# Minibinder mutations at the surface of a DUF2135 domain protein

A histidine stood at the center of this site, on a short helix between a group of aspartates and a pair of leucines. It belonged to the target, a DUF2135 domain-containing protein from a Deltaproteobacteria bacterium, and the starting design was a helical minibinder of 64 residues.

Target sequence: MTAFAALLVWSHDTENTLASFGWKSKVVYPRRSRSSDGLEIRSTTPKTTISATLTWSLGDADVDLYTTQPDDETAWYQHVATSIGGRLDVENTQGFGPENYFLSSEEGDTVLPGTYTVRVHYYSDHLKTLGMPARAVQYRVVIIVNEGTPSERREFREGTLAVDDSGNATPGGSGPDWATVAEVNPASQ

Starting binder: RIHLNYEEVMKMAEEVKQLMRKAGFDPSDKETVRRVMDEALEEARGDYDAVHALRLIKLALLLQ

Co-folded model of the target and the binder:
Amino acid sequence: MTAFAALLVWSHDTENTLASFGWKSKVVYPRRSRSSDGLEIRSTTPKTTISATLTWSLGDADVDLYTTQPDDETAWYQHVATSIGGRLDVENTQGFGPENYFLSSEEGDTVLPGTYTVRVHYYSDHLKTLGMPARAVQYRVVIIVNEGTPSERREFREGTLAVDDSGNATPGGSGPDWATVAEVNPASQ
Amino acid sequence: RIHLNYEEVMKMAEEVKQLMRKAGFDPSDKETVRRVMDEALEEARGDYDAVHALRLIKLALLLQ
């Protein structure tokens, strides 16, 4: 406990590169539980209209989830909440994922008609950063569309990324560090 | 996420070792390093840059 607190104080007192990137700030992803129809709010899990869950095969590696909505707004790690209510969260601290995108009409989100494009990007191989050989990463994405309705479907995608590139993370990027995983339309079959 | 190269990570790892020593923890003890760094990671949850830096620092300390 005491050494833990001292470590956090060190991170706050340093006027270094970490401070210039705002690493003192917190991004908290609250579990939303509300009812837009006036029902009592409970700790139930809302059904998703579109969700995407990314996992990957390596510890000490970052693979990032990108969801580009029909209006070209992208949920990604520098833009975790979109104007229509799309949300990206990251629950783990060790690698392997998961990273999750959610959009839910049950939550009151605006589900735009059209194509939602799910991409993944190999951001960083931490072992390579520390001088070890580069590692390929295997990823899996589970996509759920129209959960809890007659048009519910689940799609499974997997692949391999052999090249990481932390300098190529901007949405709309291309190259061997990117993969387009799926294009889904909640109005389609 | 911030960009961190090898030299930057190793500099921060040395600073963390000094902080551990000042607090009475042995940075050469891998179980102690795991515990300290995992606690720091839990406190940093939701701060993507802090988590990224702390993961690299933890890895650097464990590989020494």

All structures and effects described here were computed from predicted models of the interface, and none was measured. A script chose the mutations. Each candidate was made from the incumbent, the leading design at that point, and compared with it.

## The acidic patch and the binder's N terminus

The first candidate combined E43→D and R55→M. Binder E43 had rested against target F4. R55, on the binder's third helix, had formed a salt bridge with target D62, hydrogen-bonded to the backbone of T93 and lain against T93 and H126. The pair was computed to be strongly unfavorable, and the starting design remained the incumbent. No reliable binding arrangement emerged. Methionine can supply neither arginine's charge nor its hydrogen bonds, a plausible cause, although this candidate did not separate the two mutations.

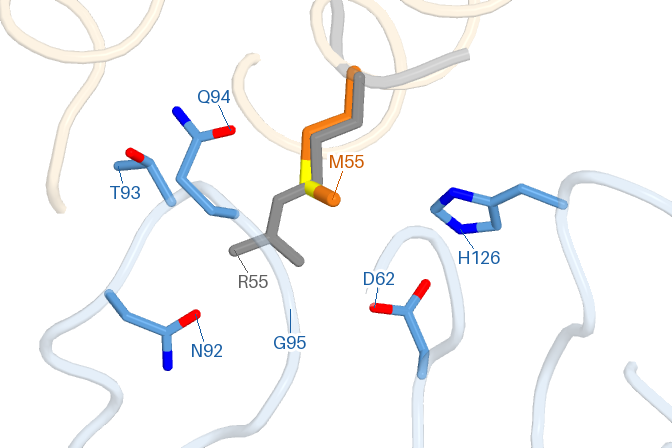
R55→M laid onto the starting pose near target D62, T93 and H126, with the old side chain in gray, the new one in orange and target residues in blue. Here and below, any dashes link polar atoms that lie close in one sampled model; only those that persist from model to model count as bonds in the text.

Next came H3→K, Y48→H and R55→E. Binder H3 had hydrogen-bonded to target S166, Y48 had leaned on target V80 and V90, and R55 had held its bridge to D62. This candidate scored above the starting design and became the incumbent. The binder repositioned, with K3 pairing with target D165 and H48 hydrogen-bonding to D62 and D64 beside the rings of Y77 and Y123. E55 hydrogen-bonded to target T93 and H126 but put a negative charge close to D62, and binder R1 lost its hold on that region. The gains at positions 3 and 48 may have outweighed the repulsion, though no single mutation could be credited.

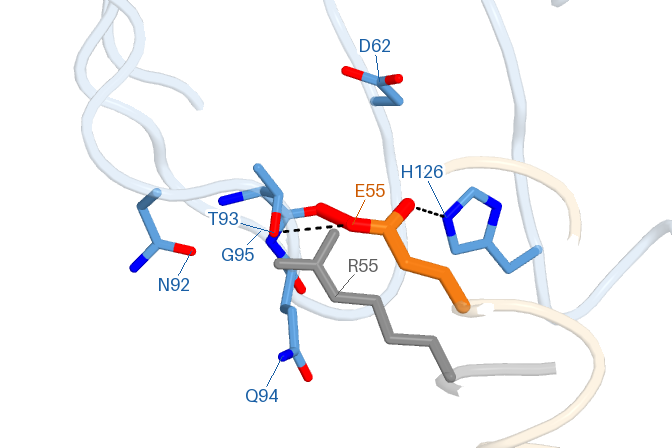
R55→E with target D62, T93, Q94 and H126.

The following candidate carried R1→M and E55→K. Binder R1 now only grazed target S166, while E55 sat near D62, T93 and H126. The pair was expected to enhance affinity, and both mutations were carried forward. In a readjusted pose, M1 lay against target W76 and A169, and K55 formed a salt bridge with D62 while still contacting T93 and H126. Turning repulsion into attraction was a likely source of the gain, but the methionine's nonpolar contacts could also have contributed.

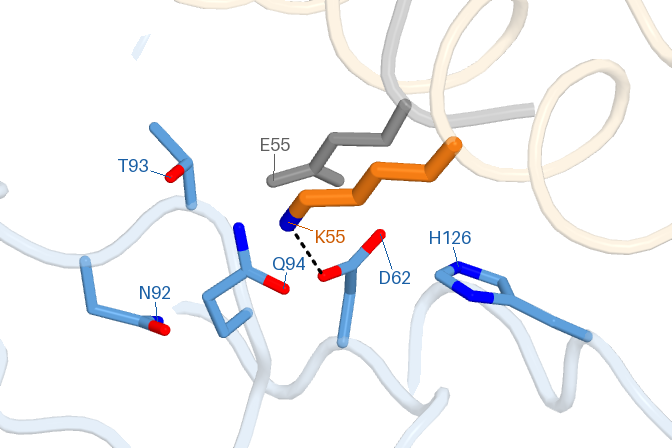
E55→K with target D62, T93 and H126.

## The tyrosine patch and the start of binder helix 3

G46→D was paired with H48→Y. Binder G46, in the loop before helix 3, had no lasting contact with the target, whereas H48 hydrogen-bonded to target D64 and nestled against Y77 and Y123. The combination was predicted to be highly deleterious and was discarded. Its placement on the target was too uncertain to assign contacts. The larger tyrosine may not have fitted the histidine's niche, and aspartate may have restricted a loop that relied on glycine's flexibility.

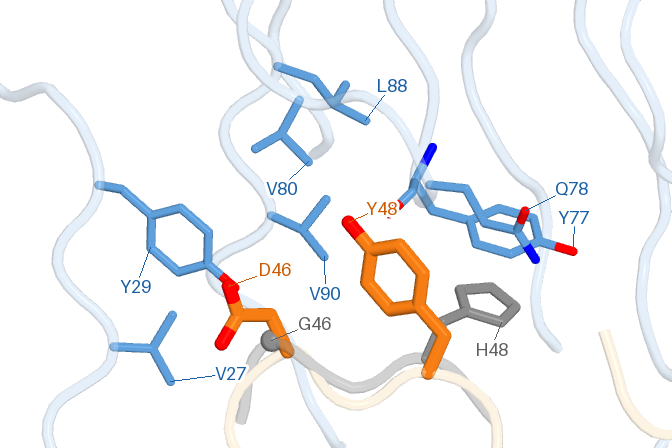
H48→Y and G46→D laid onto the incumbent's pose near target V27, Y29, Y77, V80 and V90.

G46→Q then changed that non-contacting glycine alone. It scored below the incumbent and was set aside. The glutamine only brushed target K26 and V28, while the binder moved and H48 lost its hydrogen bond to D64. A side chain here may have disturbed the loop that positions H48, which would also fit the preceding result.

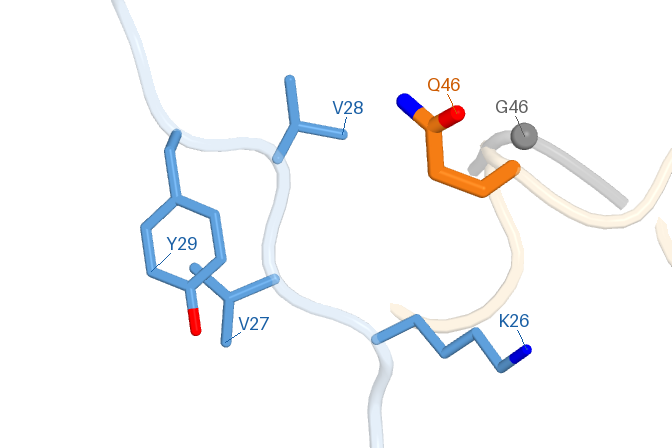
G46→Q with target K26, V27, V28 and Y29.

Another candidate joined H48→V to L54→S. H48 was the binder's link to target D64, Y77 and Y123, and L54 had no regular partner on the target. These mutations were expected to reduce affinity sharply, so the incumbent stayed. The model could not settle on a complex. Valine lacks histidine's flat ring and hydrogen-bonding nitrogens, while serine at 54 could have weakened the binder's own helix or core. Either could have been responsible.

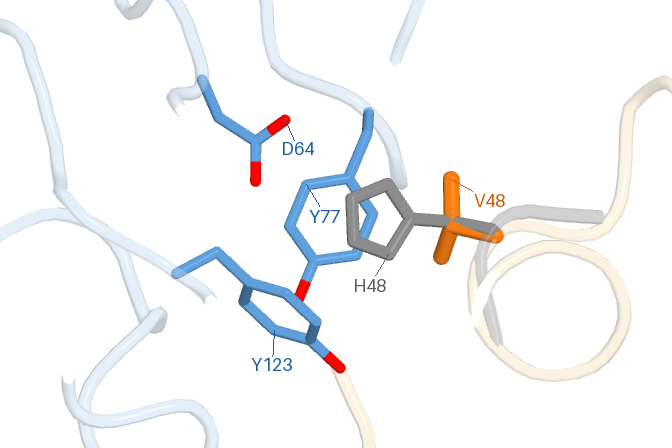
H48→V laid onto the incumbent's pose beside target D64, Y77 and Y123.

## The histidine–leucine helix and the interface rim

M12→Q altered a residue in the binder's first helix that by then made no consistent target contact. It was predicted to be neutral and was not adopted. The pose moved and the glutamine hydrogen-bonded to target H12. A polar contact at the rim often only replaces one with water, which may explain the lack of benefit.

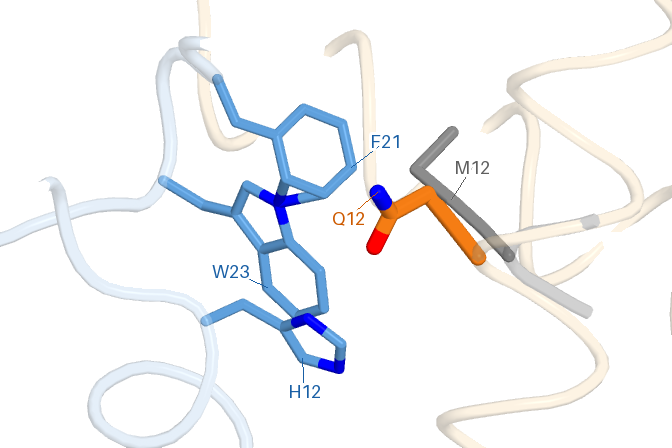
M12→Q with target H12, F21 and W23.

L59→E replaced a binder leucine that lay among target D60, H126, L127 and L130. The mutation was computed to be very unfavorable and was rejected. No dependable docked structure was obtained. A carboxylate here would probably have been shielded from water by the two leucines and repelled by D60.

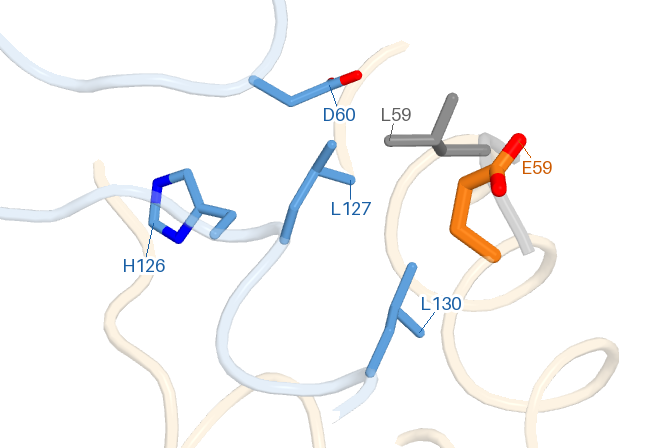
L59→E with target D60, H126, L127 and L130.

K55→M exchanged the binder lysine that bridged to target D62 and touched T93 and H126. This candidate scored below the incumbent, which kept its lysine. Methionine contacted target Q94 and H126 but lost the salt bridge. In the altered pose, binder H48 gained a hydrogen bond to D62 and binder L63 reached target M132, evidently without making up the difference. Since the two side chains are similar in length, the result suggested that lysine's charged tip mattered.

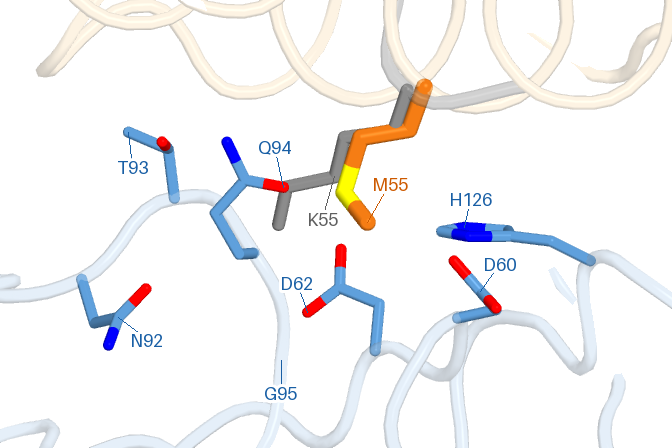
K55→M with target D62, T93, Q94 and H126.

E43→D was next examined alone, at a point when binder E43 no longer contacted the target steadily. It scored about level with the incumbent and was not retained. The binder shifted, and the aspartate made only glancing contact with target V28. This pointed toward R55→M as the main problem in the first candidate, with the caveat that E43 had touched target F4 in that earlier setting.

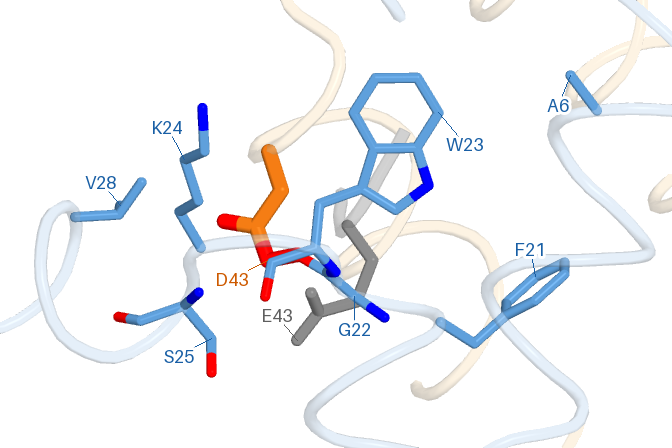
E43→D with target F21, W23, K24 and V28.

Y6→K changed a tyrosine in the binder's first helix that rested on target L130. It was predicted to be beneficial and gave a new incumbent. With some movement of the binder, the lysine kept the contact with L130 and added a hydrogen bond to its backbone. L130 ends a target helix, where free carbonyl groups favor a nearby positive charge, so lysine probably offered both a nonpolar stem and a suitable cap.

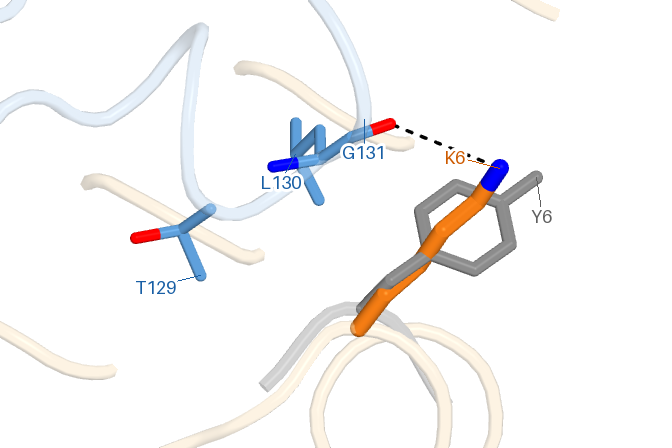
Y6→K with target T129, L130 and G131.

## Flanking contacts and the ends of binder helix 3

L19→E was combined with R45→N. Binder L19 had touched target L8, and binder R45 had hydrogen-bonded to the backbone of target V90 and E91. The net effect was predicted to be neutral, and neither mutation was kept. E19 found no stable partner, N45 skimmed target K26 and N92, and binder K55 slipped away from T93 as the pose changed. The contacts did not explain why these losses cost so little.

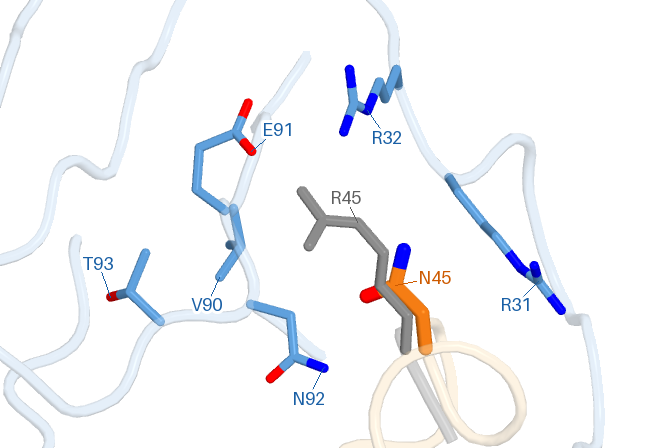
R45→N with target V90, E91, N92 and T93.

L59→N placed an uncharged polar group where the binder's leucine met target D60, H126, L127 and L130. It was expected to reduce affinity and was dropped. Asparagine hydrogen-bonded to H126 and still touched L127, but no longer reached D60 or L130. The binder resettled, bringing its M12 against target W23 and its K58 into a hydrogen bond with target Q94. Together with the larger penalty for glutamate, this suggested that nonpolar bulk was worth more here than a hydrogen bond.

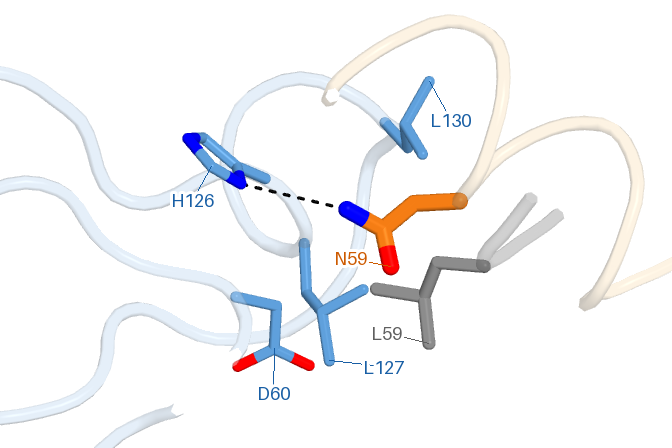
L59→N with target D60, H126, L127 and L130.

M1→R, K3→H and H48→Y restored three starting residues together. Binder M1 had contacted target A169, K3 had paired with D165, and H48 had engaged D64, Y77 and Y123. The candidate scored far below the incumbent and was abandoned. R1 took over the patch, bridging to target D64 and hydrogen-bonding to the backbone of Y77 and Y123, while Y48 lay against V90. H3 traded the salt bridge for a hydrogen bond to S166, and binder H52 lost target S124. The patch seemed better served by H48 than by the N terminus, although the three effects were not separable.

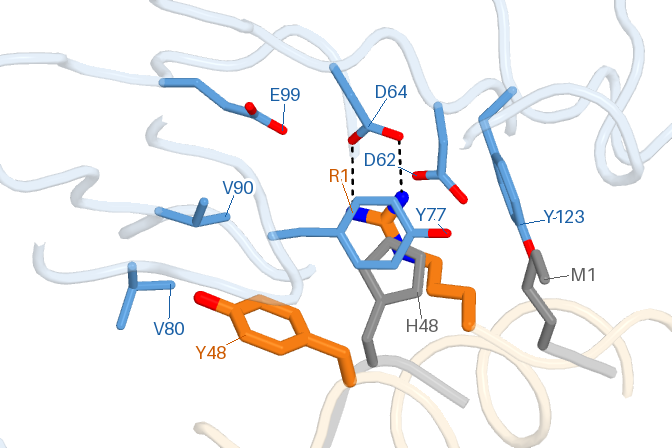
M1→R and H48→Y with target D62, D64, Y77, V90 and Y123.

L19→A, R45→K and L59→M were introduced together. Binder L19 had met target L8, R45 the backbone of V90 and E91, and L59 the cluster of D60, H126, L127 and L130. The set was computed to be unfavorable, leaving the incumbent in place. A19 lost its contact, K45 kept a backbone hydrogen bond to E91, and binder H48 drew against target D64. M59 retained D60 and both leucines but not H126. Because positions 19 and 45 had tolerated other changes, the methionine's fit was a reasonable suspect, but it was not isolated.

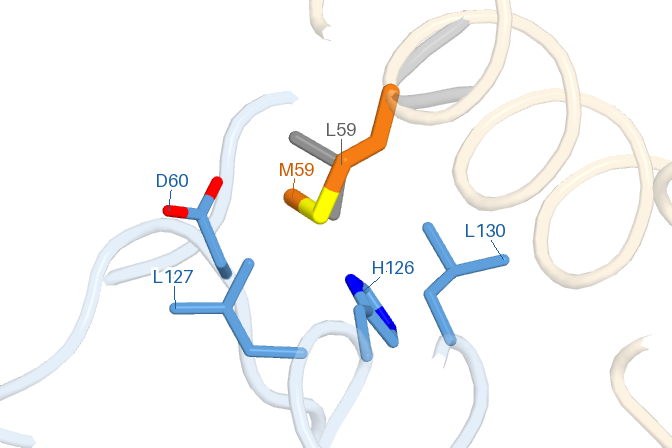
L59→M with target D60, H126, L127 and L130, the old binder laid onto the new pose.

## What the target wants from a binder

The best design overall was the Y6→K candidate, which carried R1→M, H3→K, Y6→K, Y48→H and R55→K. It scored far above the starting design, and its interface was predicted with confidence.

Final binder: MIKLNKEEVMKMAEEVKQLMRKAGFDPSDKETVRRVMDEALEEARGDHDAVHALKLIKLALLLQ

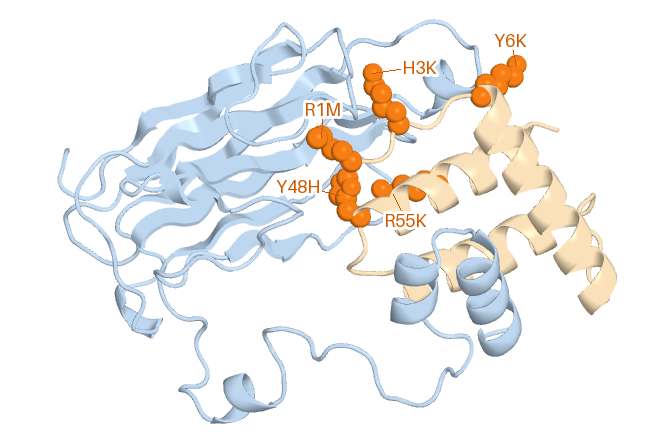
The whole final complex, with the target in pale blue, the binder in pale orange and the side chains that differ from the start as orange spheres.

The predictions favored an interface carried by binder helix 3. Position 48 suited histidine, which could hydrogen-bond to target D64 beside Y77 and Y123, although it was only ever changed along with other residues. Position 55 suited lysine, paired with target D62, and position 59 suited leucine, set against H126, L127 and L130. Nearer the N terminus, the models favored lysine at 6 for the backbone of target L130 and, on less direct evidence, lysine at 3 for D165 and methionine at 1.

The predictions argued against polar or especially acidic residues at 59, methionine at 55 and replacement of G46. Every candidate that put tyrosine or valine in place of H48 also fared very poorly. Positions 12 and 43, and 19 and 45 as a pair, accepted some changes without computed benefit.